# Substitutions in a nanobody designed against a Deferribacter DUF493 protein

The target is a DUF493 domain-containing protein from Deferribacter.

Target sequence: MNINIDEVIEFPTLYTFKIIGINTEIFKNKVILLFQNKKNKNLKFNLSKSNKYLSVTVEVEVINKDELFEIYKKIKNIQGVTYFL

Starting nanobody (numbering is sequential along each chain): QVQLQESGGGLVQPGGSLRLSCAASGDFSRIDIVGWYRQAPGHQRELVAVKKTRILTDYTESVKGRFTISRDNARKMVYLQMNSLKPEDTAVYYCNAILIPDGPLGFDIDEYWGQGTQVTVSS

Folding the sequences together gives this model.
Amino acid sequence: MNINIDEVIEFPTLYTFKIIGINTEIFKNKVILLFQNKKNKNLKFNLSKSNKYLSVTVEVEVINKDELFEIYKKIKNIQGVTYFL
Amino acid sequence: QVQLQESGGGLVQPGGSLRLSCAASGDFSRIDIVGWYRQAPGHQRELVAVKKTRILTDYTESVKGRFTISRDNARKMVYLQMNSLKPEDTAVYYCNAILIPDGPLGFDIDEYWGQGTQVTVSS
Repeated sequence: MNINIDEVIEFPTLYTFKIIGINTEIFKNKVILLFQNKKNKNLKFNLSKSNKYLSVTVEVEVINKDELFEIYKKIKNIQGVTYFL
Repeated sequence: QVQLQESGGGLVQPGGSLRLSCAASGDFSRIDIVGWYRQAPGHQRELVAVKKTRILTDYTESVKGRFTISRDNARKMVYLQMNSLKPEDTAVYYCNAILIPDGPLGFDIDEYWGQGTQVTVSS
């Protein structure tokens, strides 16, 4: 499954990722680790009403198209991820 | 609540084209992910195309270059343009919508399906 860009983005840009997965410390820590060295991050956490899922919203500066795709590939491969936007 | 209704299916010859439409009722602006799935007889329902944001559009490998998903917020429509159709594309096609309402008391994942539209590509 390949990720496609439908729109022209001018880099560098401040980009917001939303990542939803199972509510485990493993999933949470993998998301934190993915972004630990990224510039200008803002991480926000929310739980699903059932407490079964964790939502992570992260805002980070992305320097080019290759970095954006690399981040999405890493998100896709996180154990426990359910949706990402 | 969101309700989805597909249209545009039918019988077409190999190499032909069809445009599937999915009309949505309710708060269309809140839909985070739109998609098309299909199910052929004897098979599980499979992803065809998904559009998560203006940037994240994906397709199953067998339809890449032939199918295009699109979304029209003003008309509350989701489309699937299907070109170069093959007999292997014969299936019931379903529109899918996922809402992720997010609020101070938590979030939800709400999933909606249409009833399906038959696409038949004659051999």

All structures and binding effects described here are computed predictions, not measurements.

## Trial 1: I33→V, L105→N and F107→Y

Substituting I33→V in the binder's CDR1 with L105→N and F107→Y in CDR3 is expected to reduce affinity greatly, so the starting sequence remains the working design. The variant cannot be placed reliably on the target. Originally, I33 lies against target Y83 and L85, L105 grazes target K49, and F107 nestles among target I20, N46, L47, S48, Y53, L54 and S55. An added hydroxyl may fit that enclosed site poorly, although the trial does not isolate it.

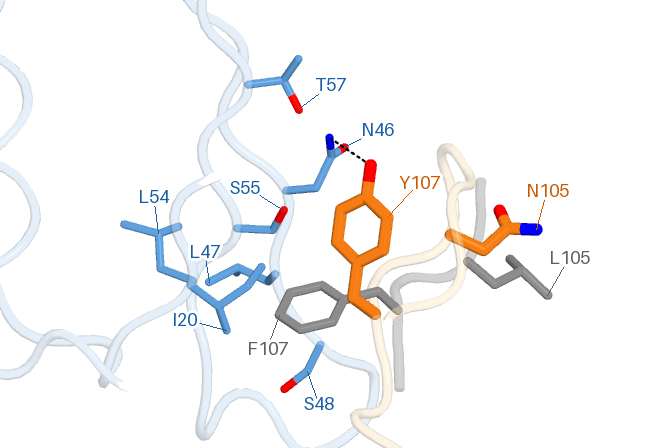
F107→Y and L105→N near target I20, N46, L47, S48, L54 and S55, with old side chains gray, new ones orange and target residues blue. Each close-up shows one of several predicted models, with close polar atoms joined by dashes; the text counts only contacts that most of the models share.

## Trial 2: I55→V

I55→V in CDR2 is predicted to be neutral and is not retained. Isoleucine contacts target I5, I9 and Y15, whereas valine meets target Y72. A slightly smaller branched hydrophobe apparently finds comparable packing.

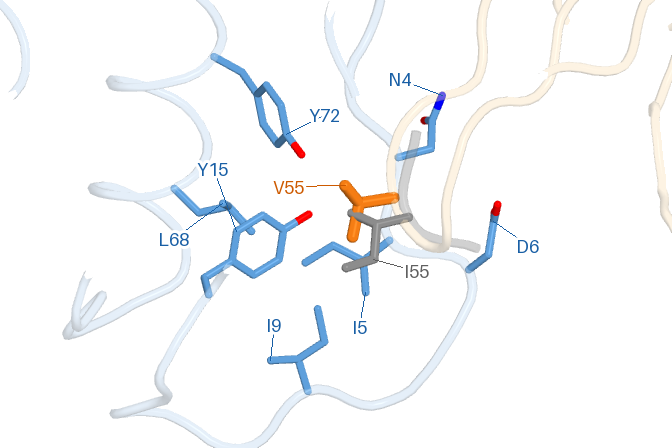
I55→V among target I5, I9, Y15 and Y72.

## Trial 3: D108→E

D108→E in CDR3 is expected to enhance affinity and enters the working design. The longer side chain still rests against target K49 but loses the salt bridge to it. Elsewhere, binder R54 gains a hydrogen bond to the target T16 backbone and I55 reaches target E7, while T53 and L56 leave target L85 and D58 leaves target M1. These mixed changes do not clearly explain the gain.

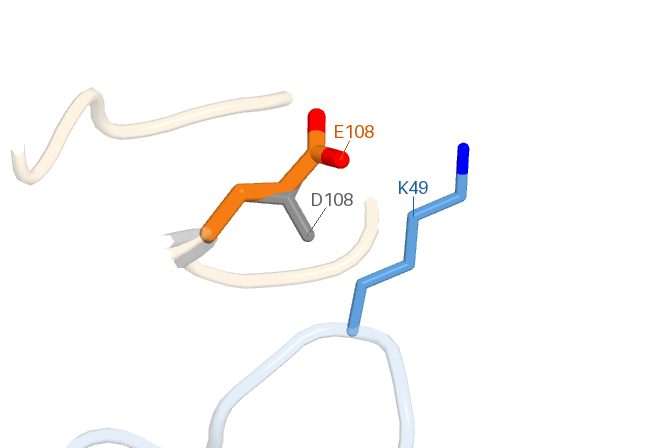
D108→E beside target K49.

## Trial 4: Y59→A, G106→S and F107→Y

With Y59→A in CDR2 and G106→S and F107→Y in CDR3, predicted binding is much weaker, and the set is discarded. No dependable binding mode emerges. Binder Y59 and G106 had only brushed the target, near N2 and N4 and near L47 to K49, respectively. F107, besides filling its site, forms backbone hydrogen bonds with target L47 and K49. Its replacement is shared with trial 1 and is therefore suspect, though losing glycine's flexibility could also distort the loop.

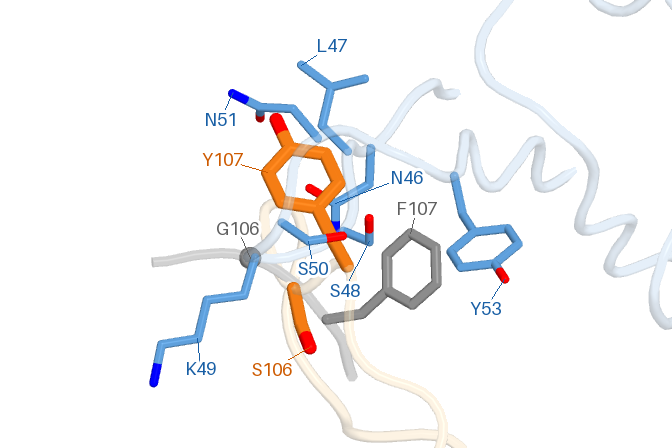
F107→Y and G106→S, overlaid on the earlier design's pose, near target N46 to N51 and Y53.

## Trial 5: I98→A and I100→L

The CDR3 pair I98→A and I100→L is predicted to be strongly deleterious, leaving the working design unchanged. Alanine gives up isoleucine's contact with target Y83. L100 keeps the contact with target I20 and adds a hydrogen bond from its backbone to target K18. Binder T53 regains target L85, but K52 loses target F84 and L85, and R54 loses target T16. Removing hydrophobic bulk beside Y83 may loosen the neighboring interface, but either substitution could contribute.

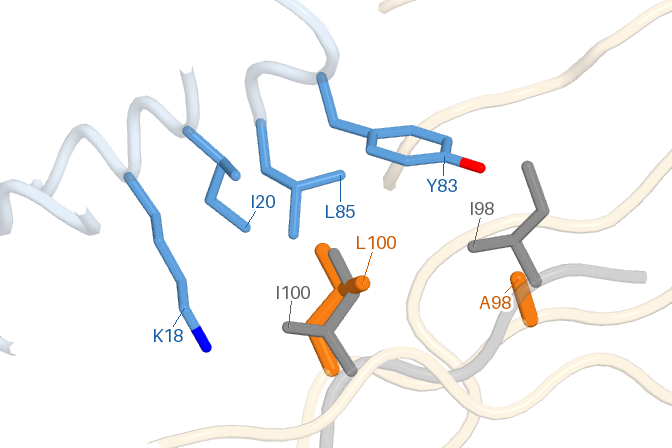
I100→L and I98→A near target K18, I20, Y83 and L85.

## Trial 6: D32→N, I98→K and I109→E

Combining D32→N in CDR1 with I98→K and I109→E in CDR3 is expected to reduce affinity sharply and is not adopted. The modelled complex has no trustworthy arrangement. In the working design, D32 touches target L85, I98 covers target Y83, and I109 lies against target Y53 and Y83. Placing charges where isoleucines cover aromatic rings probably carries a desolvation cost.

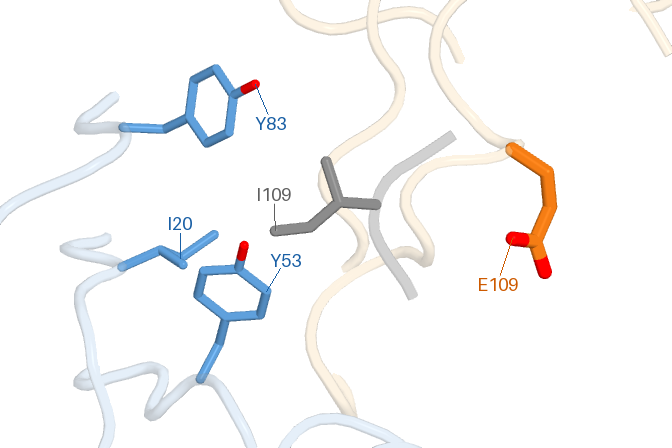
I109→E, overlaid on the earlier design's pose, near target I20, Y53 and Y83.

## Trial 7: K52→R and L105→E

Predicted binding is stronger with K52→R in CDR2 and L105→E in CDR3, and both join the working design. Arginine preserves lysine's hydrogen bond to the target F84 backbone and its contact with target L85, and also packs against F84. Glutamate stays against target K49, as leucine did, and adds a salt bridge. Binder R54 loses its bond to target T16. Broader packing and charge pairing may both help, but their shares are unresolved.

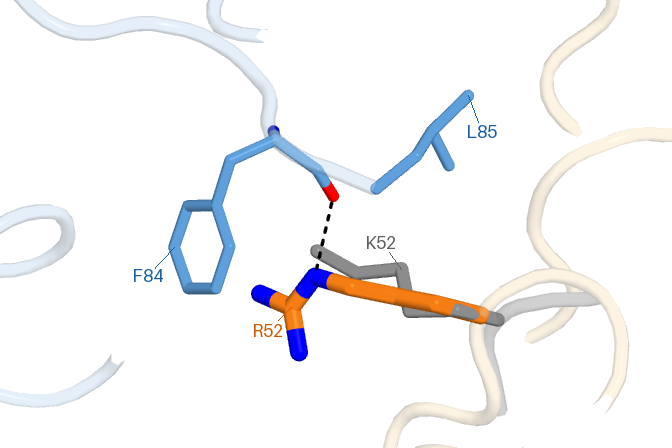
K52→R beside target F84 and L85.

## Trial 8: D32→N and I98→V

D32→N with I98→V leaves predicted binding essentially unchanged, and neither is kept. Asparagine still touches target L85, and valine still covers target Y83. This tolerance suggests that the charged replacements, rather than D32→N, caused the loss in trial 6.

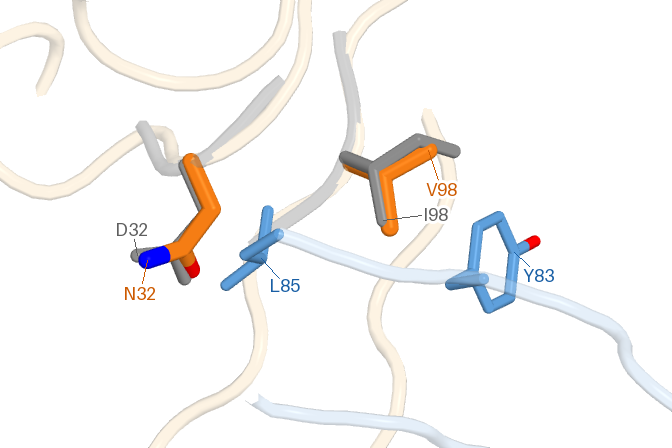
D32→N and I98→V beside target L85 and Y83.

## Trial 9: R52→L, I55→A and G106→D

R52→L and I55→A in CDR2, together with G106→D in CDR3, are predicted to be highly deleterious and are dropped. L52 retains packing with target F84 but loses the hydrogen bond and the L85 contact. A55 only skims target N4 to D6, giving up isoleucine's packing with E7, I9 and Y15 and its backbone bond to D6. D106 gains a hydrogen bond from its backbone to target N46 and meets target K49, which now pairs with binder E108 while E105 loses packing. The CDR2 losses plausibly outweigh these additions.

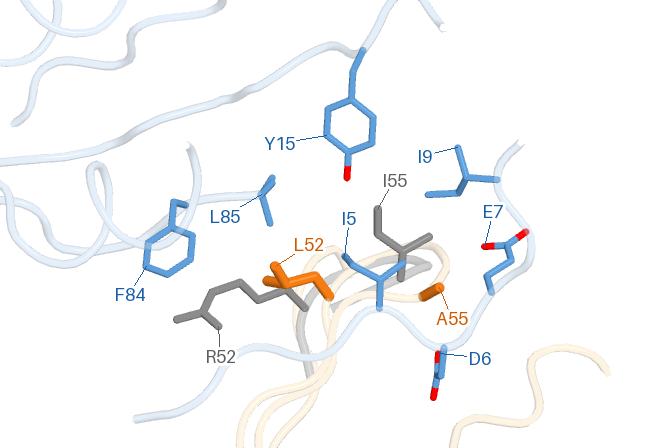
I55→A and R52→L near target I5, D6, E7, I9, Y15, F84 and L85.

## Trial 10: D32→N, R54→E and E111→R

Together, D32→N, R54→E and E111→R are predicted to be neutral, so the working design stands. In CDR2, glutamate abandons arginine's salt bridge with target E7, and neighboring I55 trades target E7 and Y15 for I5. In CDR3, R111 turns a marginal contact into hydrogen bonds with target Y53 and Y83 and packing against Y83. N32 only grazes target L85. Gains and losses may cancel, or each may be small.

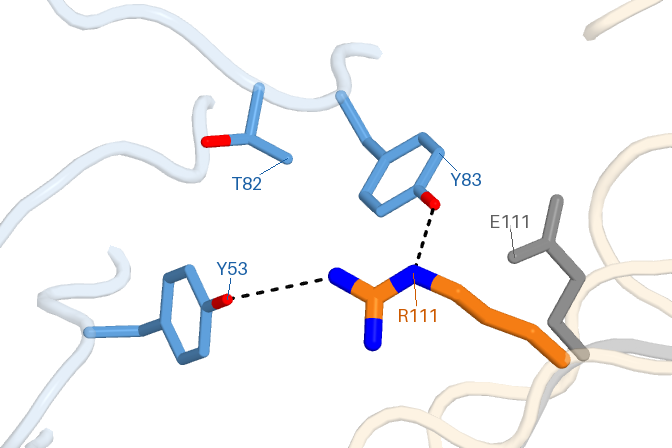
E111→R near target Y53, T82 and Y83.

## Trial 11: I98→V

On its own, I98→V is expected to leave affinity about the same and is not carried forward. Valine maintains the contact with target Y83, suggesting that isoleucine's extra carbon is dispensable.

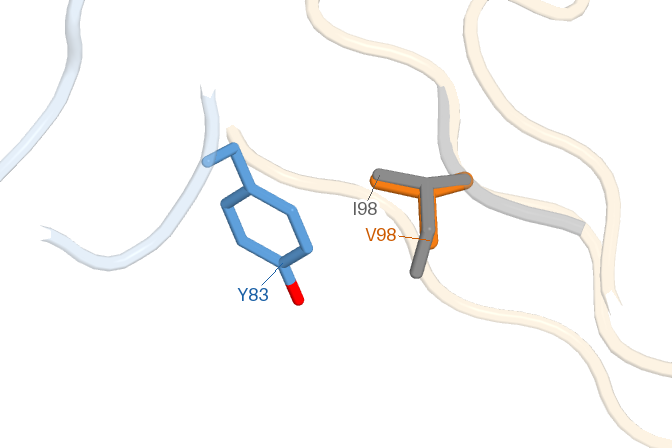
I98→V against target Y83.

## Trial 12: T53→S

T53→S in CDR2 is predicted to be neutral, and threonine stays in the working design. It only brushes target L85, and serine makes no persistent contact, so the methyl group seems to contribute little.

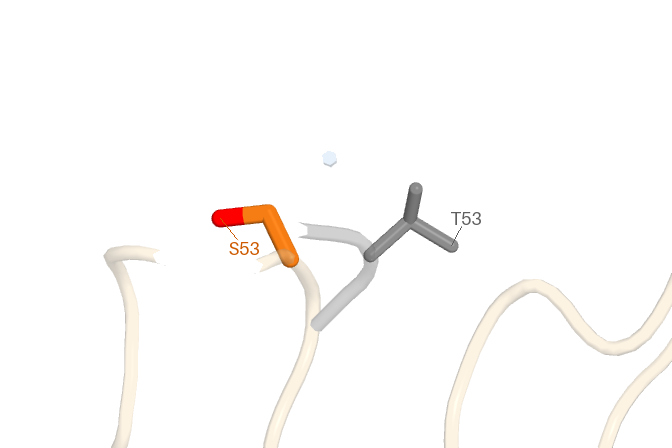
T53→S, with no target residue close enough to be drawn.

## Trial 13: I98→F

Predicted binding is weaker with I98→F, which is set aside. Phenylalanine still contacts target Y83, but binder I55 loses target Y15. Because valine is tolerated, the position appears to prefer a compact aliphatic group, and a ring may shift the fit elsewhere.

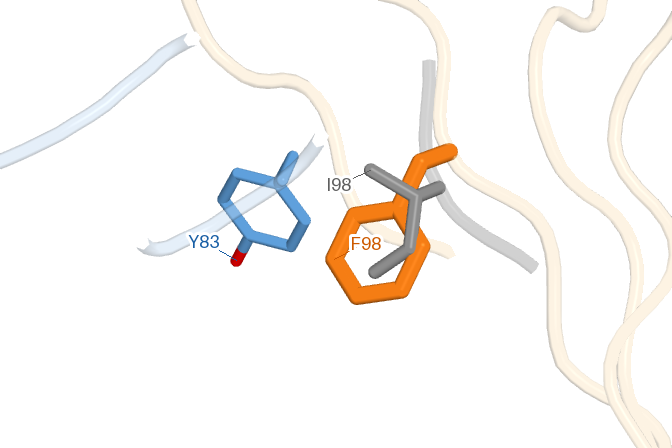
I98→F against target Y83.

## Trial 14: D32→N

D32→N alone is expected to have no appreciable effect on affinity and is not retained. Both residues touch target L85, a nonpolar side chain that offers no partner for the charge.

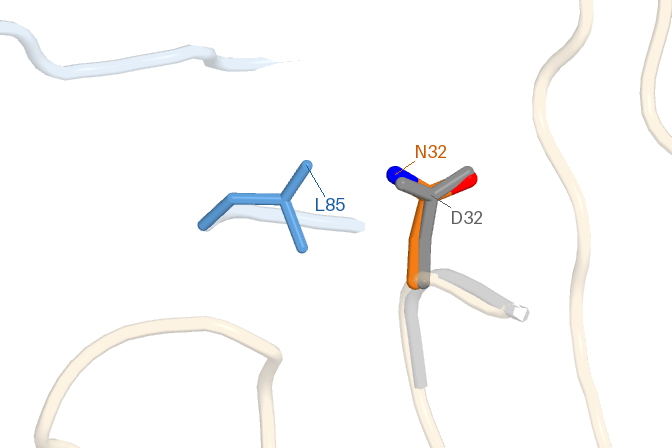
D32→N beside target L85.

## Trial 15: D58→L

D58→L in CDR2 is expected to reduce affinity, so aspartate remains. Leucine exchanges a salt bridge with target K76 and a hydrogen bond to the target N2 backbone for packing with target M1 and I3. Binder L47 also reaches M1, binder Y59 gains a backbone bond with N2, and target K49 pairs with binder E108 as E105 loses packing. These additions apparently cannot replace the carboxylate's interactions.

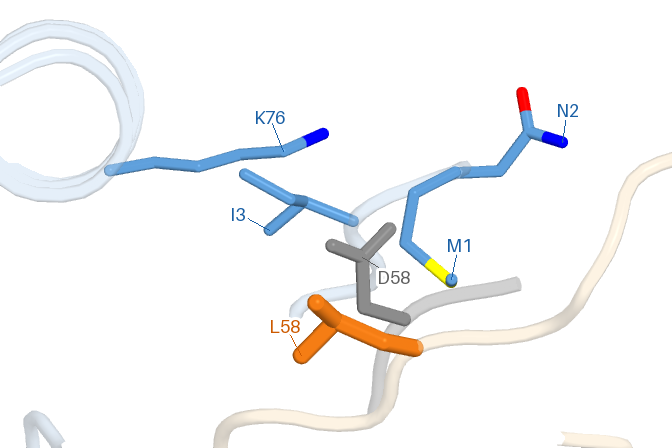
D58→L near target M1, N2, I3 and K76.

## Trial 16: T53→S, T57→S and D102→E

T53→S and T57→S in CDR2, with D102→E in CDR3, are predicted to be beneficial, and all enter the working design. S57 keeps the backbone pairing with target N4 and adds a hydrogen bond to target D6. E102 forms a salt bridge with target K18, which aspartate only grazed in the preceding working design. Binder Y59 gains a backbone bond with target N2, while D32 leaves target L85 and I55 leaves target E7. S53 makes no lasting contact and was neutral alone, which points to positions 57 and 102 without separating them.

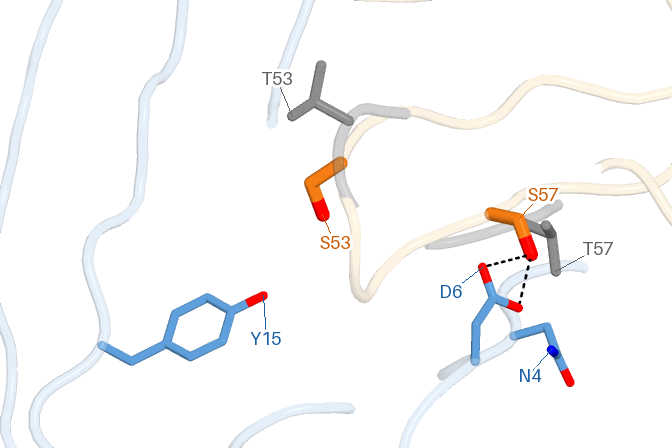
T57→S and T53→S, shown with target N4, D6 and Y15.

## Trial 17: D32→F

D32→F is predicted to be deleterious and is not adopted. Aspartate has no stable target contact in the working design, whereas phenylalanine reaches target K18 and L85. The added contacts do not explain the loss, though a bulky ring might crowd the K18 side chain that binder E102 engages.

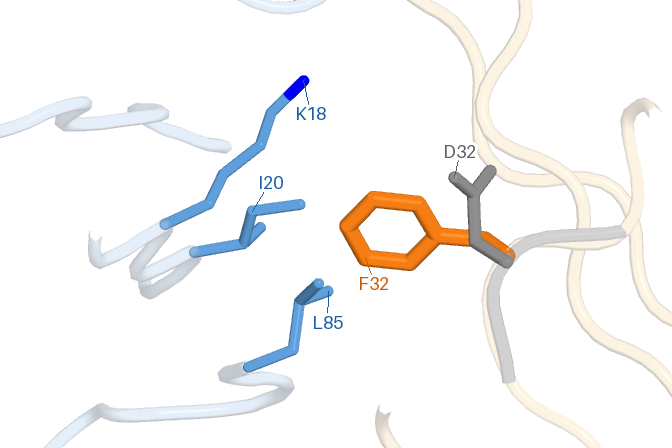
D32→F near target K18, I20 and L85.

## Trial 18: I55→T and S57→F

With I55→T and S57→F in CDR2, predicted binding is weaker, and the pair is discarded. Threonine gives up close packing with target I5, I9 and Y15 and the backbone bond with target D6. F57 keeps its backbone pairing with target N4 and leans against that residue, but lacks serine's hydrogen bond to D6. Binder K51 also loses its salt bridge with D6. Poorer hydrophobic packing and the loss of partners for D6 may both matter.

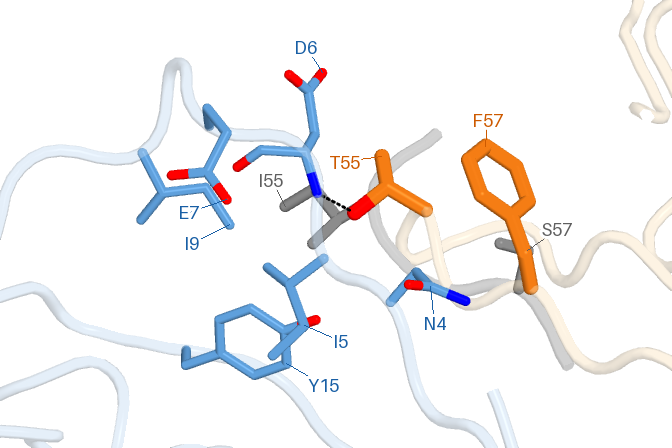
I55→T and S57→F near target N4 to E7, I9 and Y15.

## Trial 19: L56→I and D58→P

L56→I with D58→P in CDR2 is expected to reduce affinity, leaving the working design as it was. Leucine's packing with target I3, Y72 and F84 gives way to glancing contacts. Proline loses the salt bridge with target K76 and the interactions with I3. Binder I55 and S57 lose their hydrogen bonds to target D6 and N4, although D32, R52 and I55 gain contacts with target L85, F84 and Y72, respectively. Proline's constrained backbone or isoleucine's different branching could disturb the pairing with the target's N-terminal strand.

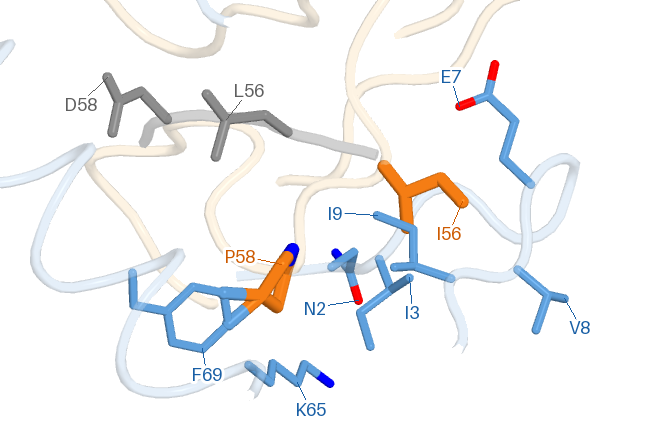
L56→I and D58→P, with the old binder overlaid on the new pose, near target N2, I3, E7, V8, I9, K65 and F69.

## Final design and target preferences

The best design overall is that of trial 16, carrying K52→R, T53→S, T57→S, D102→E, L105→E and D108→E. Its interface is modelled with confidence, and predicted binding is much stronger than for the starting nanobody.

Final sequence: QVQLQESGGGLVQPGGSLRLSCAASGDFSRIDIVGWYRQAPGHQRELVAVKRSRILSDYTESVKGRFTISRDNARKMVYLQMNSLKPEDTAVYYCNAILIPEGPEGFEIDEYWGQGTQVTVSS

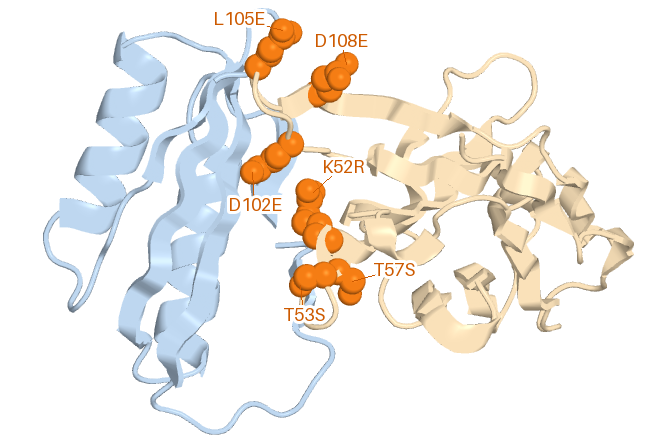
The final complex, with the target pale blue, the binder pale orange and side chains that differ from the start as orange spheres.

The predictions favor a CDR2 that runs along the target's N-terminal segment, with the backbones of binder I55, S57 and Y59 bonded to target D6, N4 and N2. Position 55 suits isoleucine or valine, and L56 fits against target I3, Y72 and F84. Polar partners surround this core: binder K51 and S57 engage target D6, and D58 engages target K76. Binder R52 lies against target F84 and L85.

In CDR3, the predictions favor keeping F107 in its site beside target I20, L47, Y53 and L54, with I100 also against I20. Target Y83 is best covered by aliphatic side chains: isoleucine or valine at binder position 98, supported by I33 and I109. Glutamates at binder positions 102, 105 and 108 complement target K18 and K49. Binder position 53 tolerates serine or threonine, and position 32 tolerates aspartate or asparagine.

Single substitutions argue against phenylalanine at binder positions 32 and 98 and leucine at 58, even where contacts are added. Evidence from combinations alone also cautions against tyrosine at 107, charges at 98 and 109, alanine at 55 or 98, threonine at 55, phenylalanine at 57 and proline at 58.